# Designing a nanobody against a peptidoglycan-binding domain

The target is a peptidoglycan-binding domain-containing protein from Alphaproteobacteria.

Target sequence: MDAVAGGRLGPGESGRLVEDLQADLAAFGYGLRVHGRYDDETRAVVGAFQRHWRQARVDGIADLETRGRLARLLRERV

Starting nanobody, numbered sequentially along the chain: QVQLVESGGGLVQAGGSLRLSCTASGYSFTINRMAWYRQAPGKERELVAAIRDYRAPYYADSVKGRFTISRDNTKNTVSLQMDSLKPEDTAVYYCNAEVLGEDLDSLTEFWGQGTQVTVSS

Backbone model:
């Protein structure tokens, strides 16, 4: 596993994976811009998601568990 | 454990075409996202194209209009059709998958071994 396999997204990062995270959060019902930059707004929304759905650690960092929980919850709404 | 098996790399002249393929196999998994990355000598690995449910495919600006990513009906195989190839496309191409396992609500990433694409002038 290399750094790409680490899979967490956090402040200062940008790109399509961040854009996809933002799009997923927006689809789940959060208000935020979908622009591919992990800004303070994105961190706050990730924190809000974690407080409700992954309370073990609320740090605003989209780790693999946070991203997986969001992906699973979105799939279950179908 | 998910395994990614890549095929389709090789040597081709500029202007030519190649089709890369990557199949994910394993037990009890759901693919969240599949992608192709590439890494040229001395450069960082870069995302080339990605495909996932509910969003249009992504393409890096340098390949738009020349490359097409697609998934088969089972969604476990992704292909990258590469047309109008340029020497600048020379790189090792890696398949990447983000996967949801049945055991945990957690994503896991898997990588293929890489396949060399060489575009000669």

All structures and binding outcomes here are computed, and none has been measured.

## A56Y and D105N

The binder's Ala56, in CDR2, hydrogen-bonds through its backbone to target Arg16, while Asp105, in CDR3, forms salt bridges with target Arg69 and Arg72. What happens if the first grows and the second loses its charge?

The variant is predicted to bind far more weakly, and no reliable complex emerges. Either change could be responsible. The starting design remains the reference, the best design so far.

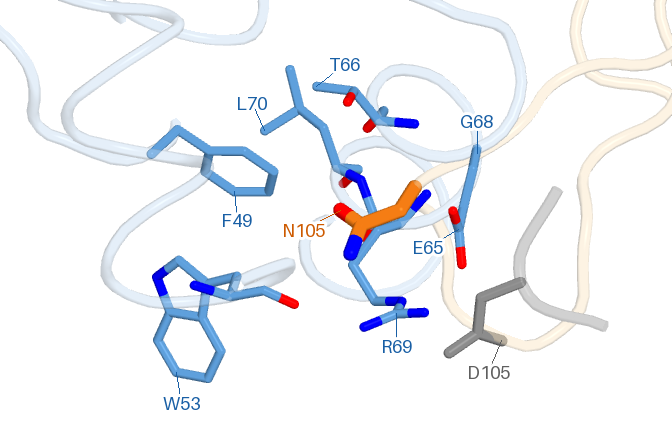
D105N overlaid on the earlier pose near target Glu65, Gly68 and Arg69, with the old side chain gray, the new one orange and target residues blue. In every panel, a dashed line is a polar contact in that particular model; a bond that most other predictions lack is treated as absent in the text.

## N32Y, D105N and S106F

The binder's Asn32, in CDR1, only grazes target Ala71 and Arg75, and Ser106 brushes Leu64, Glu65 and Gly68. Suppose both become aromatic while Asp105 gives up its salt bridges?

Predicted binding is tighter, and this becomes the reference. Tyr32 hydrogen-bonds to target Asp24 and rests on Ala71, Phe106 lies against Glu65, and Asn105 hydrogen-bonds to Arg69, backbone to backbone, and to Arg72. Fuller contact with the target's helices may explain the gain, though no single change can claim it.

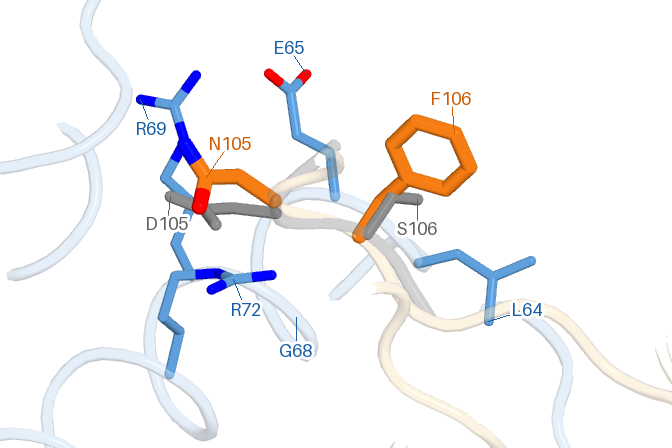
D105N and S106F beside target Glu65, Arg69 and Arg72.

## E109Y

The binder's Glu109, in CDR3, lies against Gly6 in a target loop and hydrogen-bonds to its backbone. Is that bond worth trading for a ring?

With tyrosine the nanobody is predicted to bind better, so the reference now includes it. Tyr109 contacts both Gly6 and Leu64 of the target. Glycine leaves its backbone exposed and leucine is nonpolar, so this surface probably suits a flat ring better than a charge.

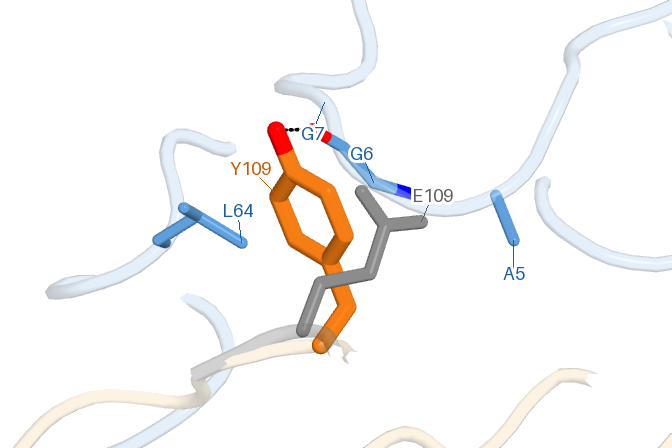
E109Y near target Gly6, Gly7 and Leu64.

## R33N and Y58W

The binder's Arg33 touches target Leu17 and pairs with Asp20, while Tyr58 leans on target Arg16. How does a shorter residue at 33 fare alongside a larger ring at 58?

The pair is predicted to bind worse and is dropped. Trp58 still meets Arg16, but Asn33 hardly reaches Leu17 and makes no salt bridge. Losing arginine's length and charge is the likelier cause, although neither change is tested alone.

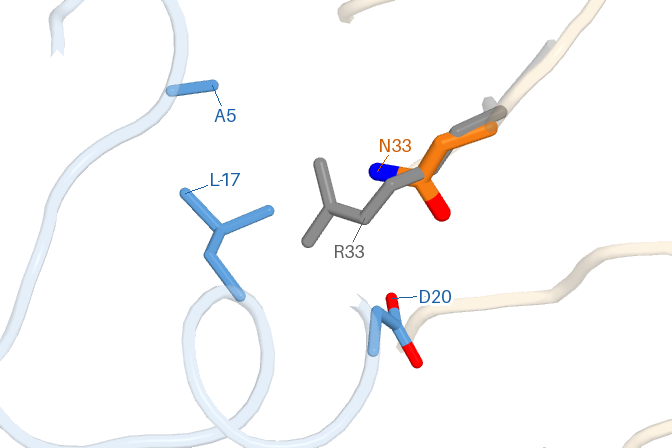
R33N beside target Leu17 and Asp20.

## L100V

In CDR3, Leu100 covers Gly68, Ala71 and Arg72 on a target helix. Would a smaller hydrophobic side chain serve?

Valine is predicted to bind more weakly, so leucine stays. Val100 keeps only the contact with Arg72. The small Gly68 and Ala71 presumably leave a shallow hollow that valine is too short to fill.

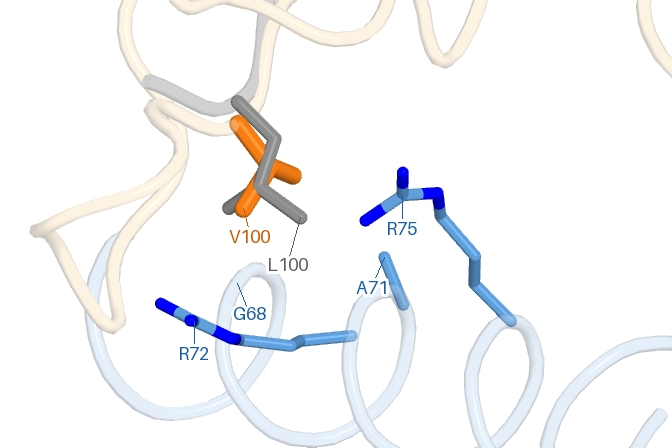
L100V facing target Gly68, Ala71 and Arg72.

## A56K and L107I

The binder's Ala56 bonds to target Arg16 through its backbone. Leu107 shares a backbone hydrogen bond with target Leu64 and sits against Arg67 and Gly68. What do lysine and isoleucine do here?

Predicted binding worsens, leaving the reference as it is. Both backbone bonds survive and Ile107 adds contact with Leu64, but the binder's Leu104 loses its backbone bond to target Arg72. Lysine may be unwelcome near the positive Arg16, or isoleucine's branching may shift CDR3.

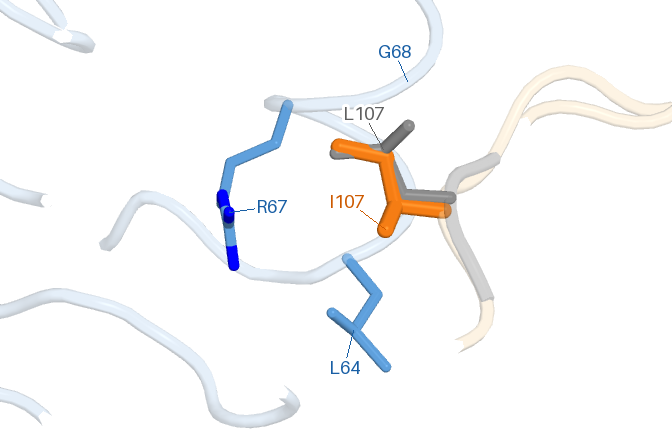
L107I among target Leu64, Arg67 and Gly68.

## Y58L, F106I and Y109D

The binder's Tyr58 meets target Arg16, Phe106 meets Glu65, and Tyr109 meets Gly6 and Leu64. Can the interface do without these rings?

The variant is predicted to bind much worse and is set aside. With no trustworthy docking there are no new contacts to read. Lost aromatic surface is a plausible cause, but its share at each position is unknown.

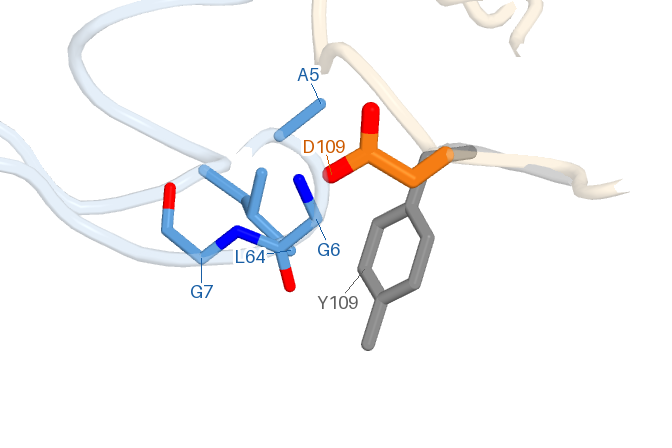
Y109D overlaid on the earlier pose near target Gly6 and Leu64.

## A56Y, L104G and Y109E

The binder's Ala56 and Leu104 make backbone bonds to target Arg16 and Arg72 respectively, and Tyr109 covers Gly6 and Leu64. What follows from enlarging 56, trimming 104 and restoring glutamate at 109?

Weaker binding is predicted, and the reference stands. Tyr56 keeps its bond and adds contact with Arg16, but Gly104 and Glu109 only skim the target, and the binder's Asn105 loses its hydrogen bonds. Undoing the helpful E109Y probably contributes.

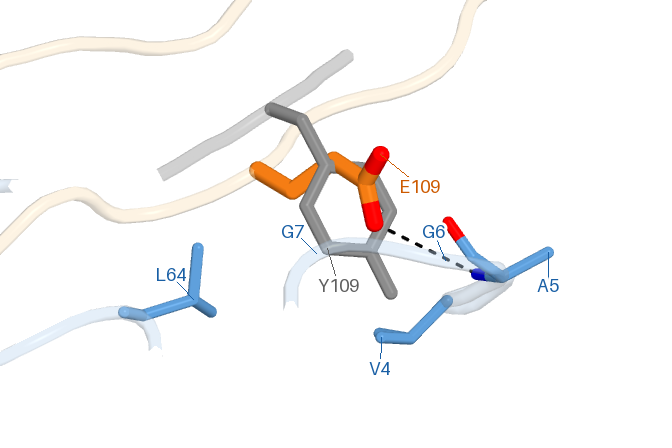
Y109E near target Val4, Ala5, Gly6 and Gly7.

## L104G

The binder's Leu104 holds target Arg72 through its backbone. Does removing just this side chain matter?

Predicted binding is about the same, and the reference keeps leucine. Gly104 loses the bond and merely brushes target Gly68 and Arg72. The bond seems dispensable here, which points to the other changes as the source of the previous variant's loss.

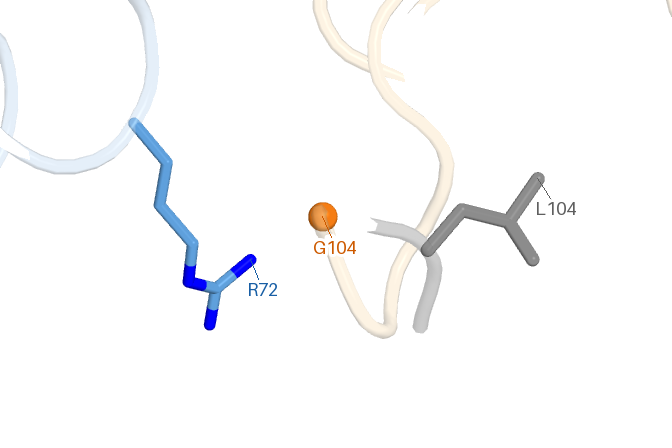
L104G next to target Arg72.

## Y32N and Y109W

The binder's Tyr32 hydrogen-bonds to target Asp24 and touches Ala71, while Tyr109 spans Gly6 and Leu64. What if 32 reverts to asparagine and 109 takes a bigger ring?

This variant is predicted to bind more tightly and takes over as the reference. Trp109 spreads across target Gly6, Gly7 and Leu17, and the binder's Arg52 regains a salt bridge with Asp20. Asn32 scarcely touches Ala71, and Leu104 loses its bond to Arg72. Tryptophan's broad face is the likely benefit, though the reversion may also help.

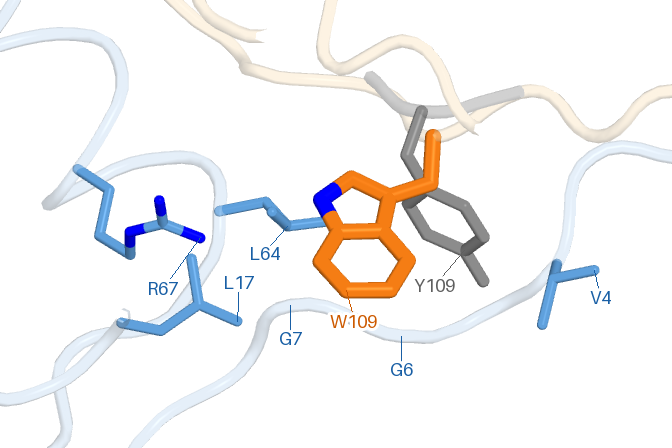
Y109W beside target Gly6, Gly7 and Leu17.

## R55G, L104G and F106H

In CDR2, Arg55 forms salt bridges with target Glu19 and Asp20 and touches Ala23, though it sits near the like-charged Arg16. The binder's Leu104 now just grazes Arg72, and Phe106 rests on Glu65. How do two glycines and a histidine fare?

They are predicted to bind far worse and are not kept. Gly55 has no lasting contact with the target, Gly104 touches it only lightly, and His106 still meets Glu65. The lost salt bridges are the leading suspect.

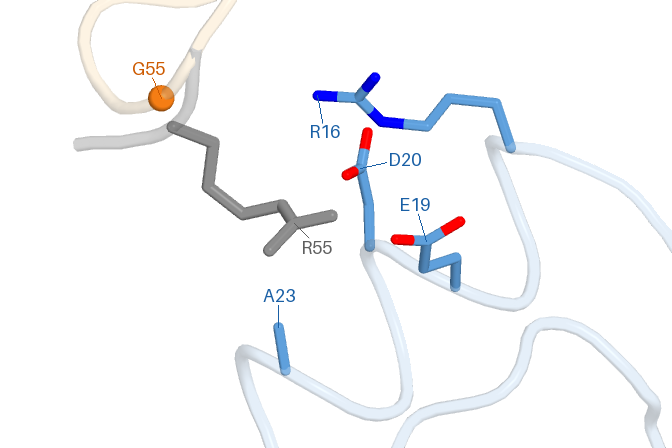
R55G near target Arg16, Glu19, Asp20 and Ala23.

## F106H

The binder's Phe106 lies against target Glu65. What does histidine do there by itself?

It makes little difference to predicted binding, so the reference retains phenylalanine. His106 keeps the same contact, suggesting that either ring will do and that the glycines account for the preceding loss.

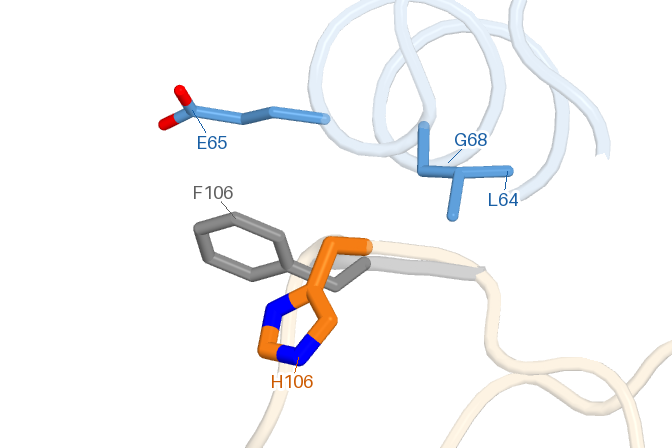
F106H near target Leu64, Glu65 and Gly68.

## R52K and L100M

The binder's Arg52, in CDR2, pairs with target Asp20 and Asp24, and Leu100 contacts Gly68 and Arg72. Are chemically similar replacements interchangeable with them?

Together they are predicted to bind much more weakly, and both are discarded. Lys52 keeps the salt bridges, while Met100 leaves Gly68 and lies along Ala71, Arg72 and Arg75. Elsewhere, the binder's Arg55 loses target Glu19 and Arg33 loses Leu17. The interface may have shifted, but the contacts do not readily explain so large a drop.

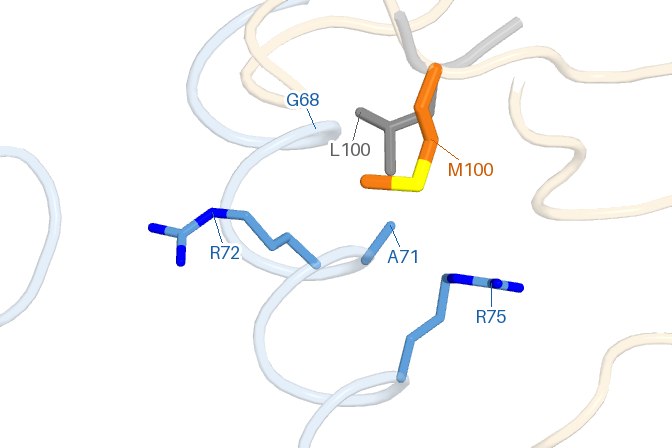
L100M beside target Ala71, Arg72 and Arg75.

## D53T, E98L and F110V

The binder's Asp53 lightly touches target Arg75, Glu98 forms a salt bridge with Arg67, and Phe110 has no persistent target contact. What comes of removing both acids and the ring?

Predicted binding is far worse, with no credible complex, so the reference holds. Leucine cannot balance the charge of Arg67, which offers one explanation, but the other changes may matter too.

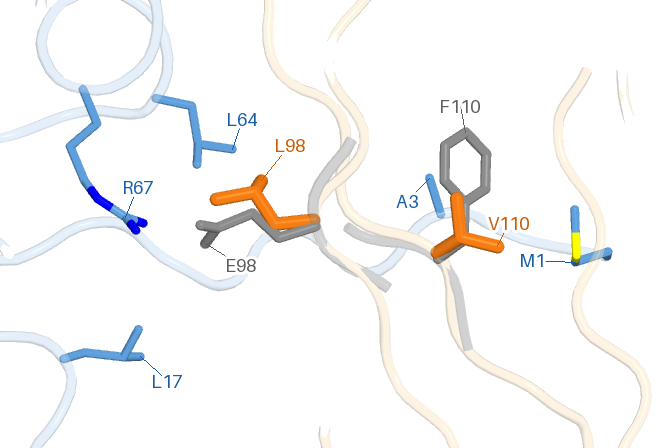
E98L and F110V overlaid on the earlier pose near target Leu17, Leu64 and Arg67.

## L100K and F110V

The binder's Leu100 sits on target Gly68 and Arg72, while Phe110 makes no regular contact. What about lysine at the first and valine at the second?

The variant is predicted to bind far more weakly, finds no dependable placement and is dropped. Lysine would bring positive charge close to target Arg72 and Arg75. F110V also appears in the previous variant, so Phe110 might instead support the shape of CDR3.

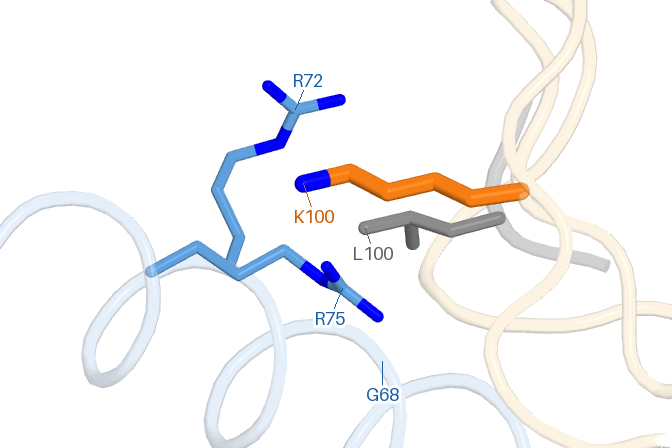
L100K overlaid on the earlier pose near target Gly68, Arg72 and Arg75.

## L104G with Trp109 in place

In the current reference, Leu104 makes only glancing contact with target Arg72. How does glycine do in this setting?

This time it is predicted to bind worse, and leucine stays. Gly104 actually gains a backbone bond to Arg72, so the contacts do not explain the loss. Added loop flexibility may carry a cost that depends on the surrounding sequence, since the same change was neutral earlier.

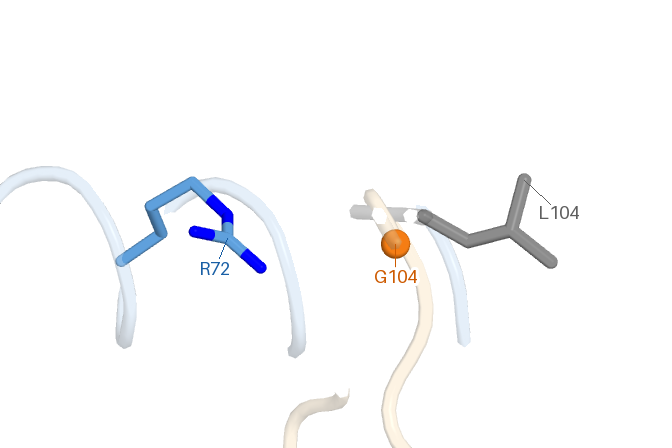
L104G beside target Arg72.

## Y58N, F106G and W109Q

The binder's Tyr58 leans on target Arg16, Phe106 on Glu65, and Trp109 on Gly6, Gly7 and Leu17. Can amides and a glycine stand in for them?

Much weaker binding is predicted, with no convincing complex, and the reference is unchanged. As when these positions lost their rings before, aromatic contact appears important, at least collectively.

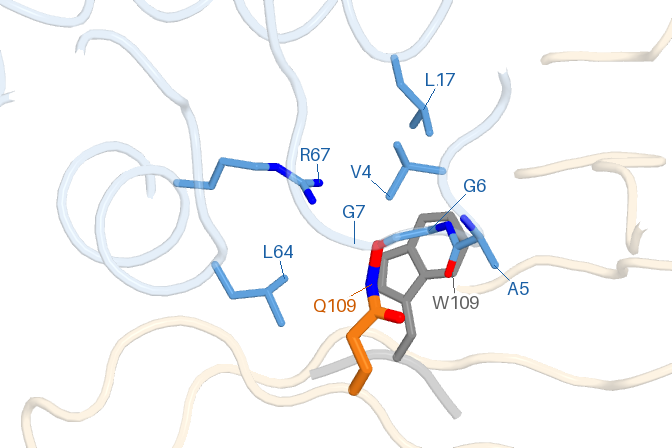
W109Q overlaid on the earlier pose near target Gly6, Gly7 and Leu17.

## What this target wants

The best design carries D105N, S106F and E109W relative to the start. It is predicted to bind far better than the starting nanobody, with moderate confidence in the modelled interface.

Final sequence: QVQLVESGGGLVQAGGSLRLSCTASGYSFTINRMAWYRQAPGKERELVAAIRDYRAPYYADSVKGRFTISRDNTKNTVSLQMDSLKPEDTAVYYCNAEVLGEDLNFLTWFWGQGTQVTVSS

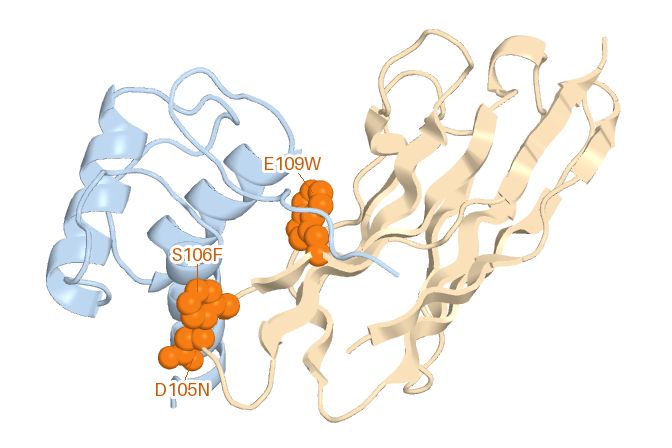
The final complex, with the target pale blue, the binder pale orange and the side chains that differ from the start as orange spheres.

The predictions favor a large aromatic at binder position 109, with tryptophan over target Gly6, Gly7 and Leu17 in the best design. Along the helix from target Leu64 to Arg72, they favor leucine at binder position 100 and accept either phenylalanine or histidine at 106. The best design also has Glu98 paired with target Arg67, Asn105 bonded to Arg72, and Leu107 bonded to the backbone of Leu64.

On the other helix, the predictions favor keeping the binder's Arg52 and Arg55 against the acidic Glu19, Asp20 and Asp24, with Arg33 on target Leu17 and Tyr58 on Arg16. That advice rests on variants with several changes at once.

The clearest things to avoid are an acid at binder position 109, a shorter side chain at 100 and, in the final setting, glycine at 104. The predictions also argue against removing several interface rings together and, less certainly, against adding lysine near the target's arginines or replacing the binder's Phe110.